Binding a nanobody to a polar surface of an Asp23/Gls24 family protein

A surface rich in acidic and amide side chains is well solvated, so a binder must repay the water it displaces with hydrogen bonds and close packing. The site considered here, on an Asp23/Gls24 family envelope stress response protein from a Candidatus Acetothermia bacterium, poses this problem across two helical segments and a loop.

Target sequence: MAEARVEVQLPFGRLVLRPEVLAAIVGKTVDQIEGVKLWHPKGFMGVLGGESGVELDFPEPGVISVNVKIAVMYGYPVHEVAQGVQQAVREALEGFAGVRAKEVNVYVQEVFLPELELEGGEDAAE

Starting nanobody (VHH): QVQLQESGGGLVQAGGSLRLSCAASGRTSSIYAMGWFRQAPGKEREFVATIRWSDGNTYYTDSVKGRFTISRDNAKNTVYLQMNSLKPDDTAVYYCAAMIVPFKDLEDQDNYYYWGQGTQVTVSS

Backbone model:
């Protein structure tokens, strides 16, 4: 089937964006945030490609809706982190790609532990 | 949802000192970091200093290290910028900014979503 695409008007033509580009912008944006990582499906389905923690929908020309699945590090306030991810993703898509983000839905799929926090931030085993 | 109000700007002679204040109101529990940027006439806005809420760590641009100190009120809704040994090159509009997303780069102005109106600092020779 023909792949969906987003077209944005430019002064002397148009910009045509593939969904993979938009998904990459979302993924990179999440990577810039402390205590969060993009969630990926695990197992056999997760290795087939075409699967990701980012789902896009195109309700109107130049408009997108985004579902982003994340994992949040234990110790970060999940509600506030999710709002931050939502805002950061919207800003990146609108600023970098020039599209209008109708909605950005954030799905927290898991919570994970810090890998090197042996002393738990209290430094002493107190 | 976060409102920021700067104060403390003014005219001062080179070598003098000023203390800027920034009071935050609204949904202040979401603040991850607060800091200061400045914009001199004809120049782009640049990072000056920021303080991270979670650990109190401070970050400064090189040209102000040793002269400027950022600090936070015990009540946790106000930050200060103590500016000592001021130079004419420090003349700018100083903006308070708040970061609510825990971005890794605390010096990037694009990572701050809430801004004050700015306060003028003028350093005369």
């Amino acid at each position: 089937m023909a792949e969906a695409r987003v077209e944005v008007q430019l002064p002397f033509g148009r910009l045509v964006l593939r969904p993979e580009v938009l998904a990459a912008i979302v993924g990179k944006t999440v990577d810039q945030i402390e205590g969060v990582k993009l969630w990926h499906p695990k197992g056999f389905m997760g290795v087939l490609g075409g699967e990701s923690g980012v789902e896009l929908d195109f309700p109107e020309p130049g408009v997108i809706s985004v579902n982003v699945k994340i994992a949040v590090m234990y110790g970060y306030p999940v509600h506030e982190v999710a709002q931050g991810v939502q805002q950061a993703v919207r800003e990146a898509l609108e600023g970098f790609a020039g599209v209008r983000a109708k909605e950005v839905n954030v799905y927290v799929q898991e919570v994970f532990l810090p890998e090197l926090e042996l002393e738990g931030g209290e430094d002493a085993a107190e | 949802q976060v409102q920021l109000q700067e104060s403390g700007g003014g005219l001062v002679q080179a070598g003098g000192s000023l203390r800027l204040s920034c009071a935050a109101s609204g949904r202040t529990s979401s603040i991850y970091a607060m800091g200061w940027f400045r914009q001199a006439p004809g120049k782009e806005r640049e990072f000056v200093a920021t303080i991270r809420w979670s650990d109190g760590n401070t970050y400064y641009t090189d040209s102000v290290k040793g002269r400027f100190t950022i600090s936070r009120d015990n009540a946790k809704n106000t930050v200060y910028l103590q500016m000592n040994s001021l130079k004419p090159d420090d003349t700018a509009v100083y903006y308070c900014a708040a970061m609510i997303v825990p971005f890794k780069d605390l010096e990037d102005q694009d990572n701050y979503y809430y801004w004050g109106q700015g306060t003028q600092v003028t350093v005369s020779s």

All structures and changes in binding described here are computed predictions, not experimental observations. Residues are numbered sequentially along each chain, with no antibody numbering scheme.

The starting binder engages mainly through CDR3. Its V101 rests against target I33 and G84, P102 against I33 and Y76, F103 against Q32, I33 and A88, and Y113 against Q87 and E91. Binder P102 and K104 form main-chain hydrogen bonds with target E34 and Q32, respectively, while K104 also bonds to the backbone of D31 and lies along Q32, I33 and E34. In CDR1, R27 hydrogen-bonds to target Q83.

In simulations, the mutant carrying F103->W and Y113->N is predicted to bind far less favorably than the starting design. No reliable pose emerges. The indole may be too large for the space by target I33 and A88, or asparagine may poorly replace the tyrosine ring.

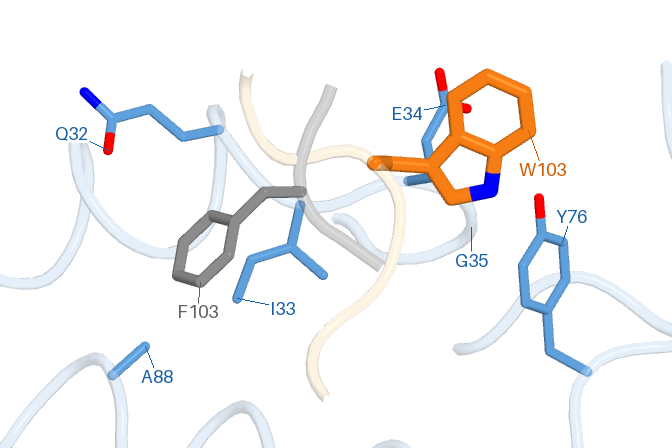
F103->W overlaid on the earlier pose near target Q32, I33 and A88, with the old side chain gray, the new one orange and target residues blue. Each close-up shows one of several predicted models, with close polar atoms joined by dashes; a bond that most other predictions lack is treated as absent in the text.

For K104->R with Y113->R, the model predicts impaired binding. Binder R104 keeps the hydrogen bonds to target D31 and Q32 but loses I33, and R113 finds no lasting partner. The binder shifts, gaining contacts with target E34, E80 and V81 that apparently do not repay the lost packing.

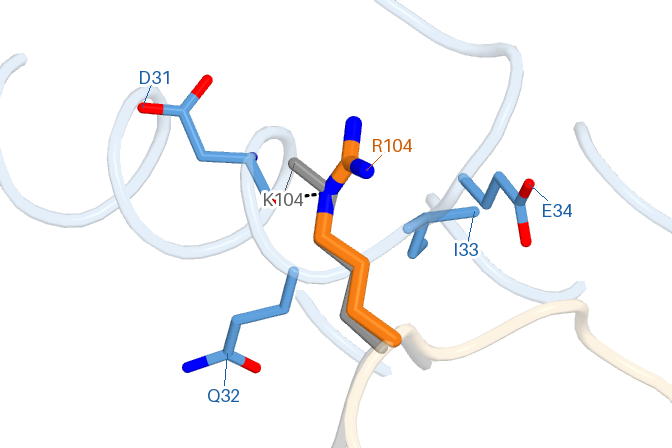
K104->R beside target D31, Q32, I33 and E34.

With R27->Q and F103->K in place, predicted binding is far weaker than for the running best. The binder's placement becomes uncertain. Burying a charge against target I33 and A88 is plausibly costly, although removing the arginine that bonds to target Q83 may contribute.

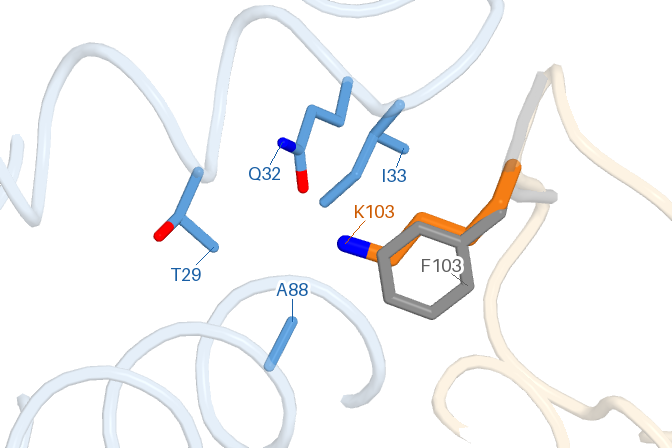
F103->K overlaid on the earlier pose near target T29, Q32, I33 and A88.

When K104->H and Y113->N are tried, computed binding drops sharply. The complex has no dependable geometry. Histidine is shorter and stiffer than lysine and mostly uncharged, so it may fail to reach the backbone of target D31, while the tyrosine ring is lost as well.

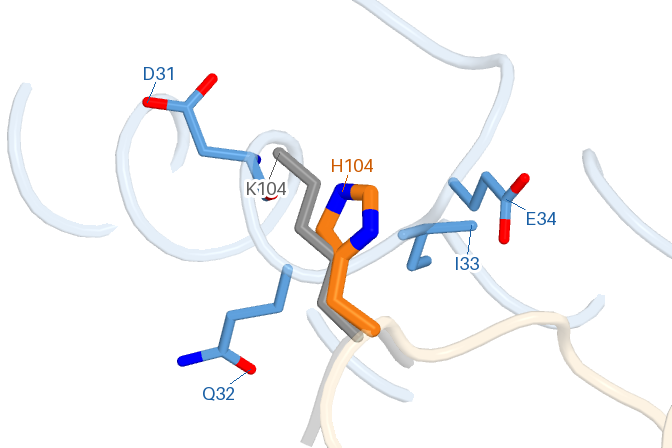
K104->H beside target D31, Q32, I33 and E34.

Once S30->Y and Y113->Q are introduced, the modelled interaction remains about as strong, and the starting design is retained. Binder Q113 gives up the packing on target Q87 and E91, while Y30 meets target P77 where serine only grazed E80. In the shifted pose, binder I100 and V101 gain target E80 and V81, respectively. New contacts may therefore offset the loss of Y113.

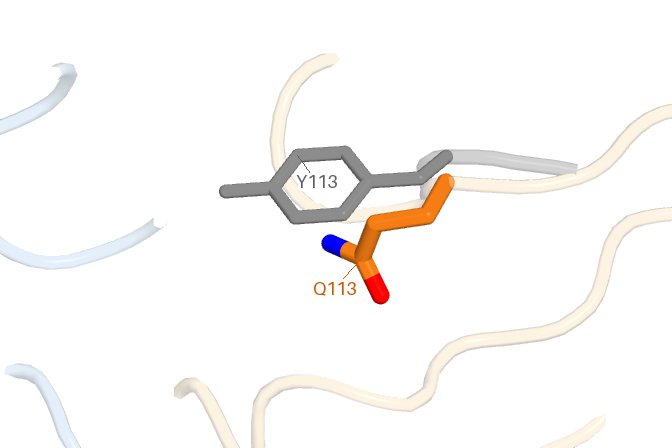
Y113->Q, with the old binder overlaid on the new pose and no target residue near enough to draw.

Simulated with the target, the M34->V and P102->A mutant is predicted to bind more favorably than the running best, and replaces it. Binder position 34 has no persistent target contact before or after. Binder A102 keeps the main-chain bond to target E34 but sheds proline's packing on I33 and Y76. These contacts do not explain the gain, which could come from either substitution.

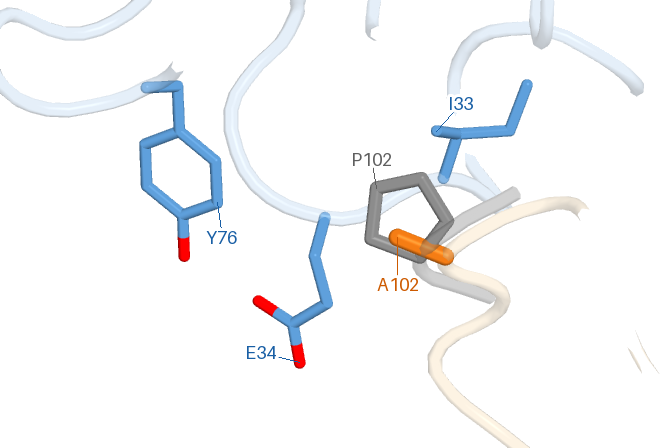
P102->A beside target I33, E34 and Y76.

The prediction for K104->H with Y113->I, on this new background, is severely impaired binding. Histidine at 104 again accompanies an unresolved pose. This fits a need for lysine's reach toward target D31, although Y113 is again replaced alongside it.

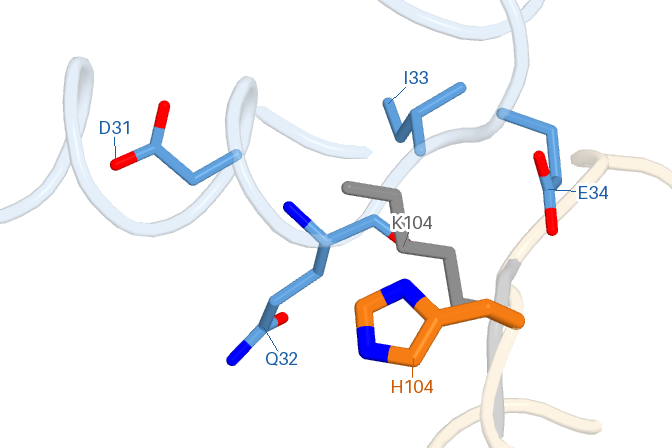
K104->H overlaid on the earlier pose near target D31, Q32, I33 and E34.

With F103->I and Y113->V, binding is expected to be much weaker than for the running best. The model cannot place the binder with assurance. Both replacements are hydrophobic, but their short, branched side chains may not cover what the rings cover around target A88 and E91.

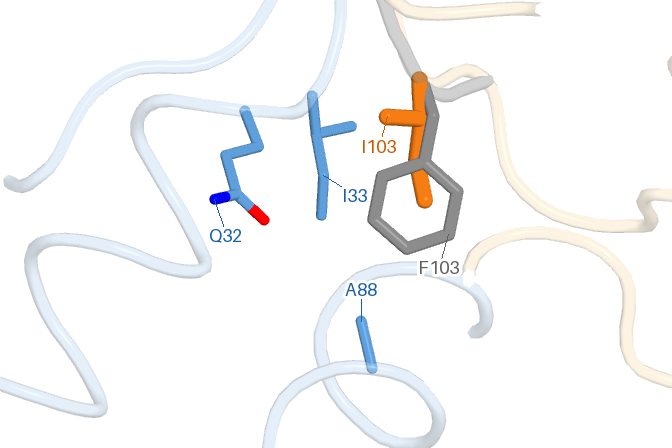
F103->I overlaid on the earlier pose near target Q32, I33 and A88.

On trying A102->P with Y113->F, binding falls steeply in the model. No trustworthy pose remains, although proline is accommodated in the starting design. The tyrosine hydroxyl may matter near target Q87 and E91 in this pose, or proline may suit the binder less well once V34 is present.

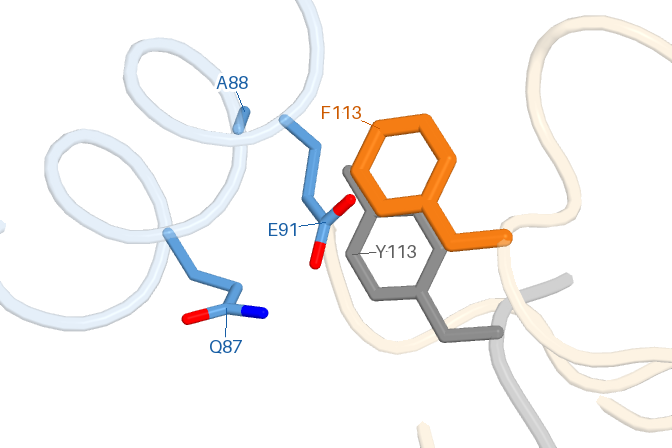
Y113->F beside target Q87, A88 and E91.

Once A102->H and Y113->S are introduced, the predicted interaction weakens greatly. Binder H102 retains the main-chain bond to target E34 and adds contact with P77, while S113 hydrogen-bonds to target Q87. That bond may be a poor exchange for the ring's packing, or histidine may crowd the loop.

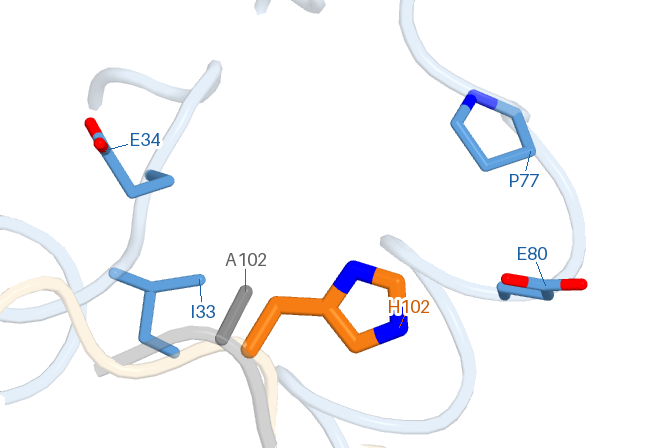
A102->H beside target I33, E34, P77 and E80.

In simulations, the K104->Y and Y113->H mutant is computed to bind far less favorably than the running best. Its orientation is undetermined. A neutral, rigid ring probably cannot reproduce lysine's fit beside the acidic target residues D31 and E34, though the change at 113 may share the cost.

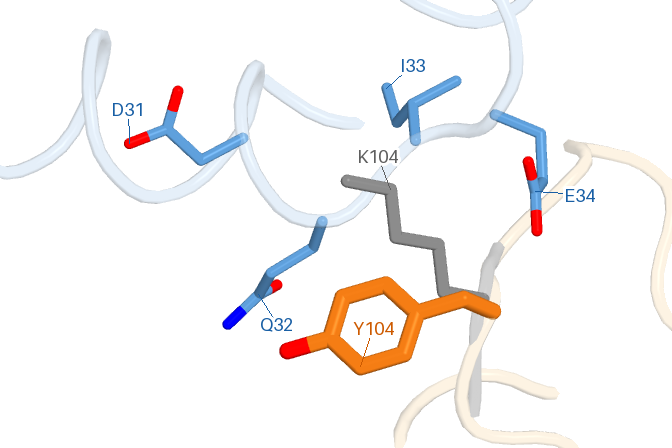
K104->Y overlaid on the earlier pose near target D31, Q32, I33 and E34.

For I100->H with V101->Y, the model returns greatly impaired binding. It offers no credible arrangement of the complex. Binder I100 only brushes target Q87, whereas V101 sits against I33 and G84. Glycine allows a close approach to the helix, which may leave too little room for tyrosine.

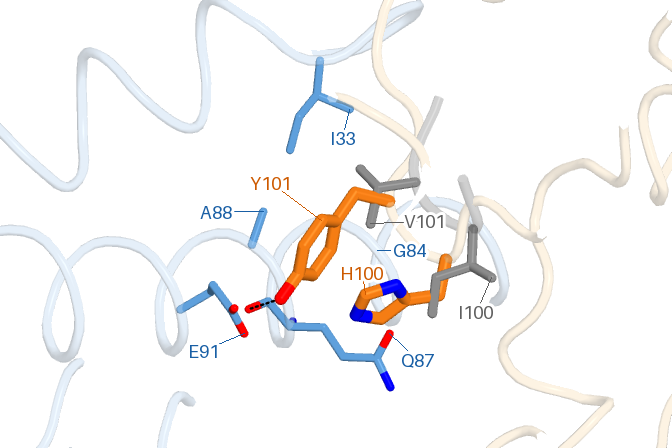
V101->Y and I100->H beside target I33, G84, Q87, A88 and E91.

With I100->N and K104->Y in place, computed binding is far weaker than for the running best. The pose is again uncertain, this time with Y113 intact. Since I100 makes so little contact, losing lysine's interactions along target D31 to E34 is the likelier cause.

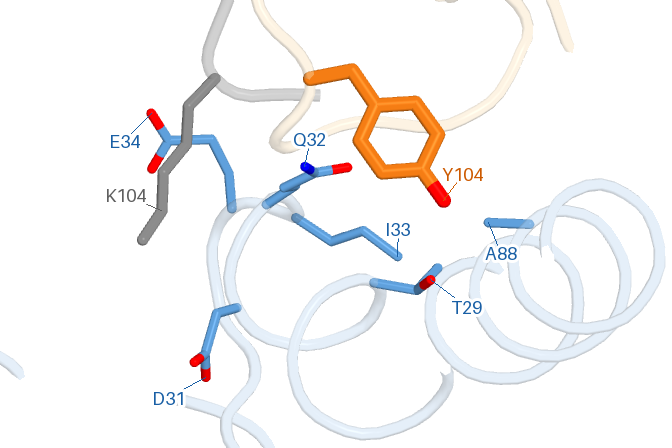
K104->Y overlaid on the earlier pose, with target residues including D31, Q32, I33 and E34.

When V101->L and F103->L are tried, predicted binding drops markedly. Even these conservative substitutions leave no well-defined complex. Both original residues touch target I33, which suggests that shape matters there as well as hydrophobicity.

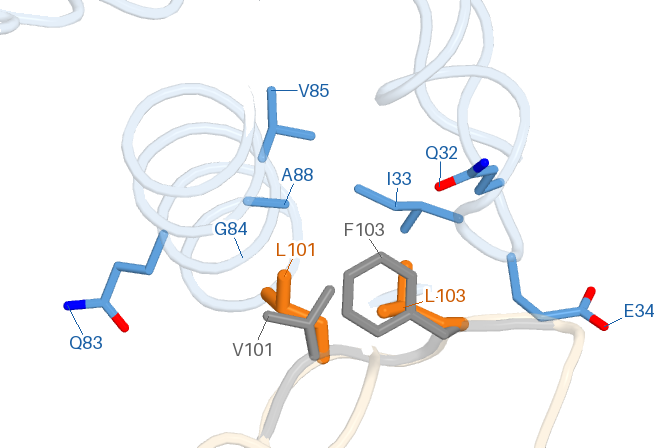
V101->L and F103->L overlaid on the earlier pose near target Q32, I33, G84 and A88.

After K104->T and Y113->F are introduced, the modelled interaction weakens severely. The binder cannot be reliably positioned. Threonine is probably too short to span target D31 to E34, and the missing hydroxyl at binder position 113 may add to the loss.

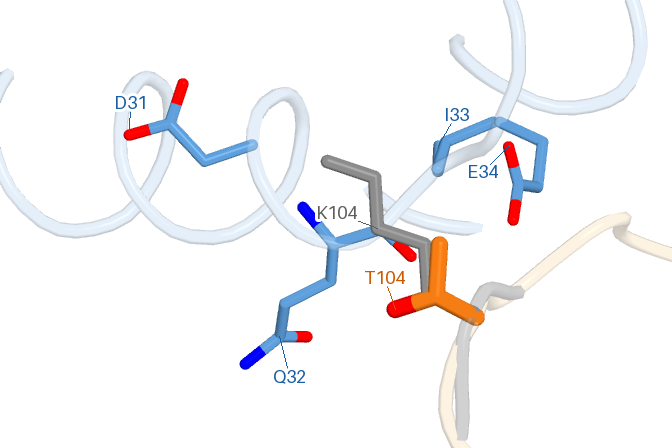
K104->T overlaid on the earlier pose near target D31, Q32, I33 and E34.

In the simulated complex, the I100->T and D108->N mutant is predicted to bind more favorably and becomes the running best. Binder T100 turns a glancing contact with target Q87 into a hydrogen bond, and binder Y114 now bonds to Q87 too. A small hydroxyl side chain suits an amide, which both donates and accepts hydrogen bonds. Binder position 108 makes no steady contact in either form, but removing its negative charge could ease approach to an acidic surface, so the credit cannot be assigned.

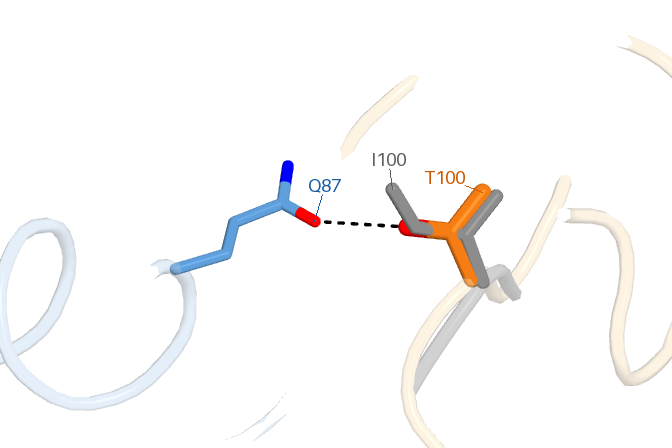
I100->T beside target Q87.

For R27->P with V101->S, the model predicts strongly impaired binding. No convincing pose is found. In the running best, binder R27 only grazes target Q83, while V101 lies against I33, G84 and Q87. Serine probably forfeits that packing, and proline may also distort CDR1.

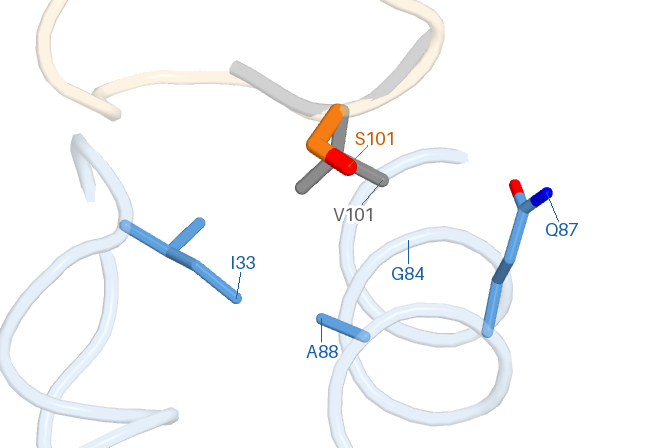
V101->S overlaid on the earlier pose near target I33, G84, Q87 and A88.

The best design overall carries M34->V, I100->T, P102->A and D108->N. It is predicted to bind far better than the starting nanobody, with a confidently modelled interface.

Final sequence: QVQLQESGGGLVQAGGSLRLSCAASGRTSSIYAVGWFRQAPGKEREFVATIRWSDGNTYYTDSVKGRFTISRDNAKNTVYLQMNSLKPDDTAVYYCAAMTVAFKDLENQDNYYYWGQGTQVTVSS

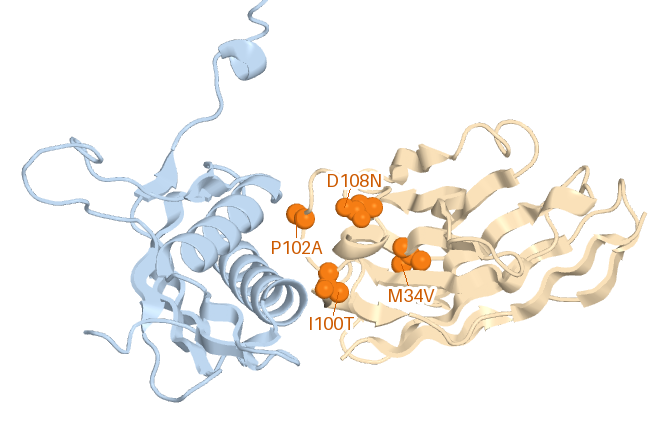
The final complex, with the target pale blue, the binder pale orange and side chains that differ from the start as orange spheres.

The predictions favor a CDR3 that pairs its backbone with target Q32 and E34 and fits closely around I33. On the binder, this means compact valine at 101, phenylalanine at 103 and long, positively charged lysine at 104, with alanine sufficient at 102. Along the target helix bearing Q87 and E91, they favor tyrosine packing from binder position 113 and hydrogen bonds from T100 and Y114. They disfavor resizing or adding polarity at 101 and 103, replacing K104, and removing Y113 without compensating contacts. Because every mutant carries paired substitutions, each of these preferences remains an inference.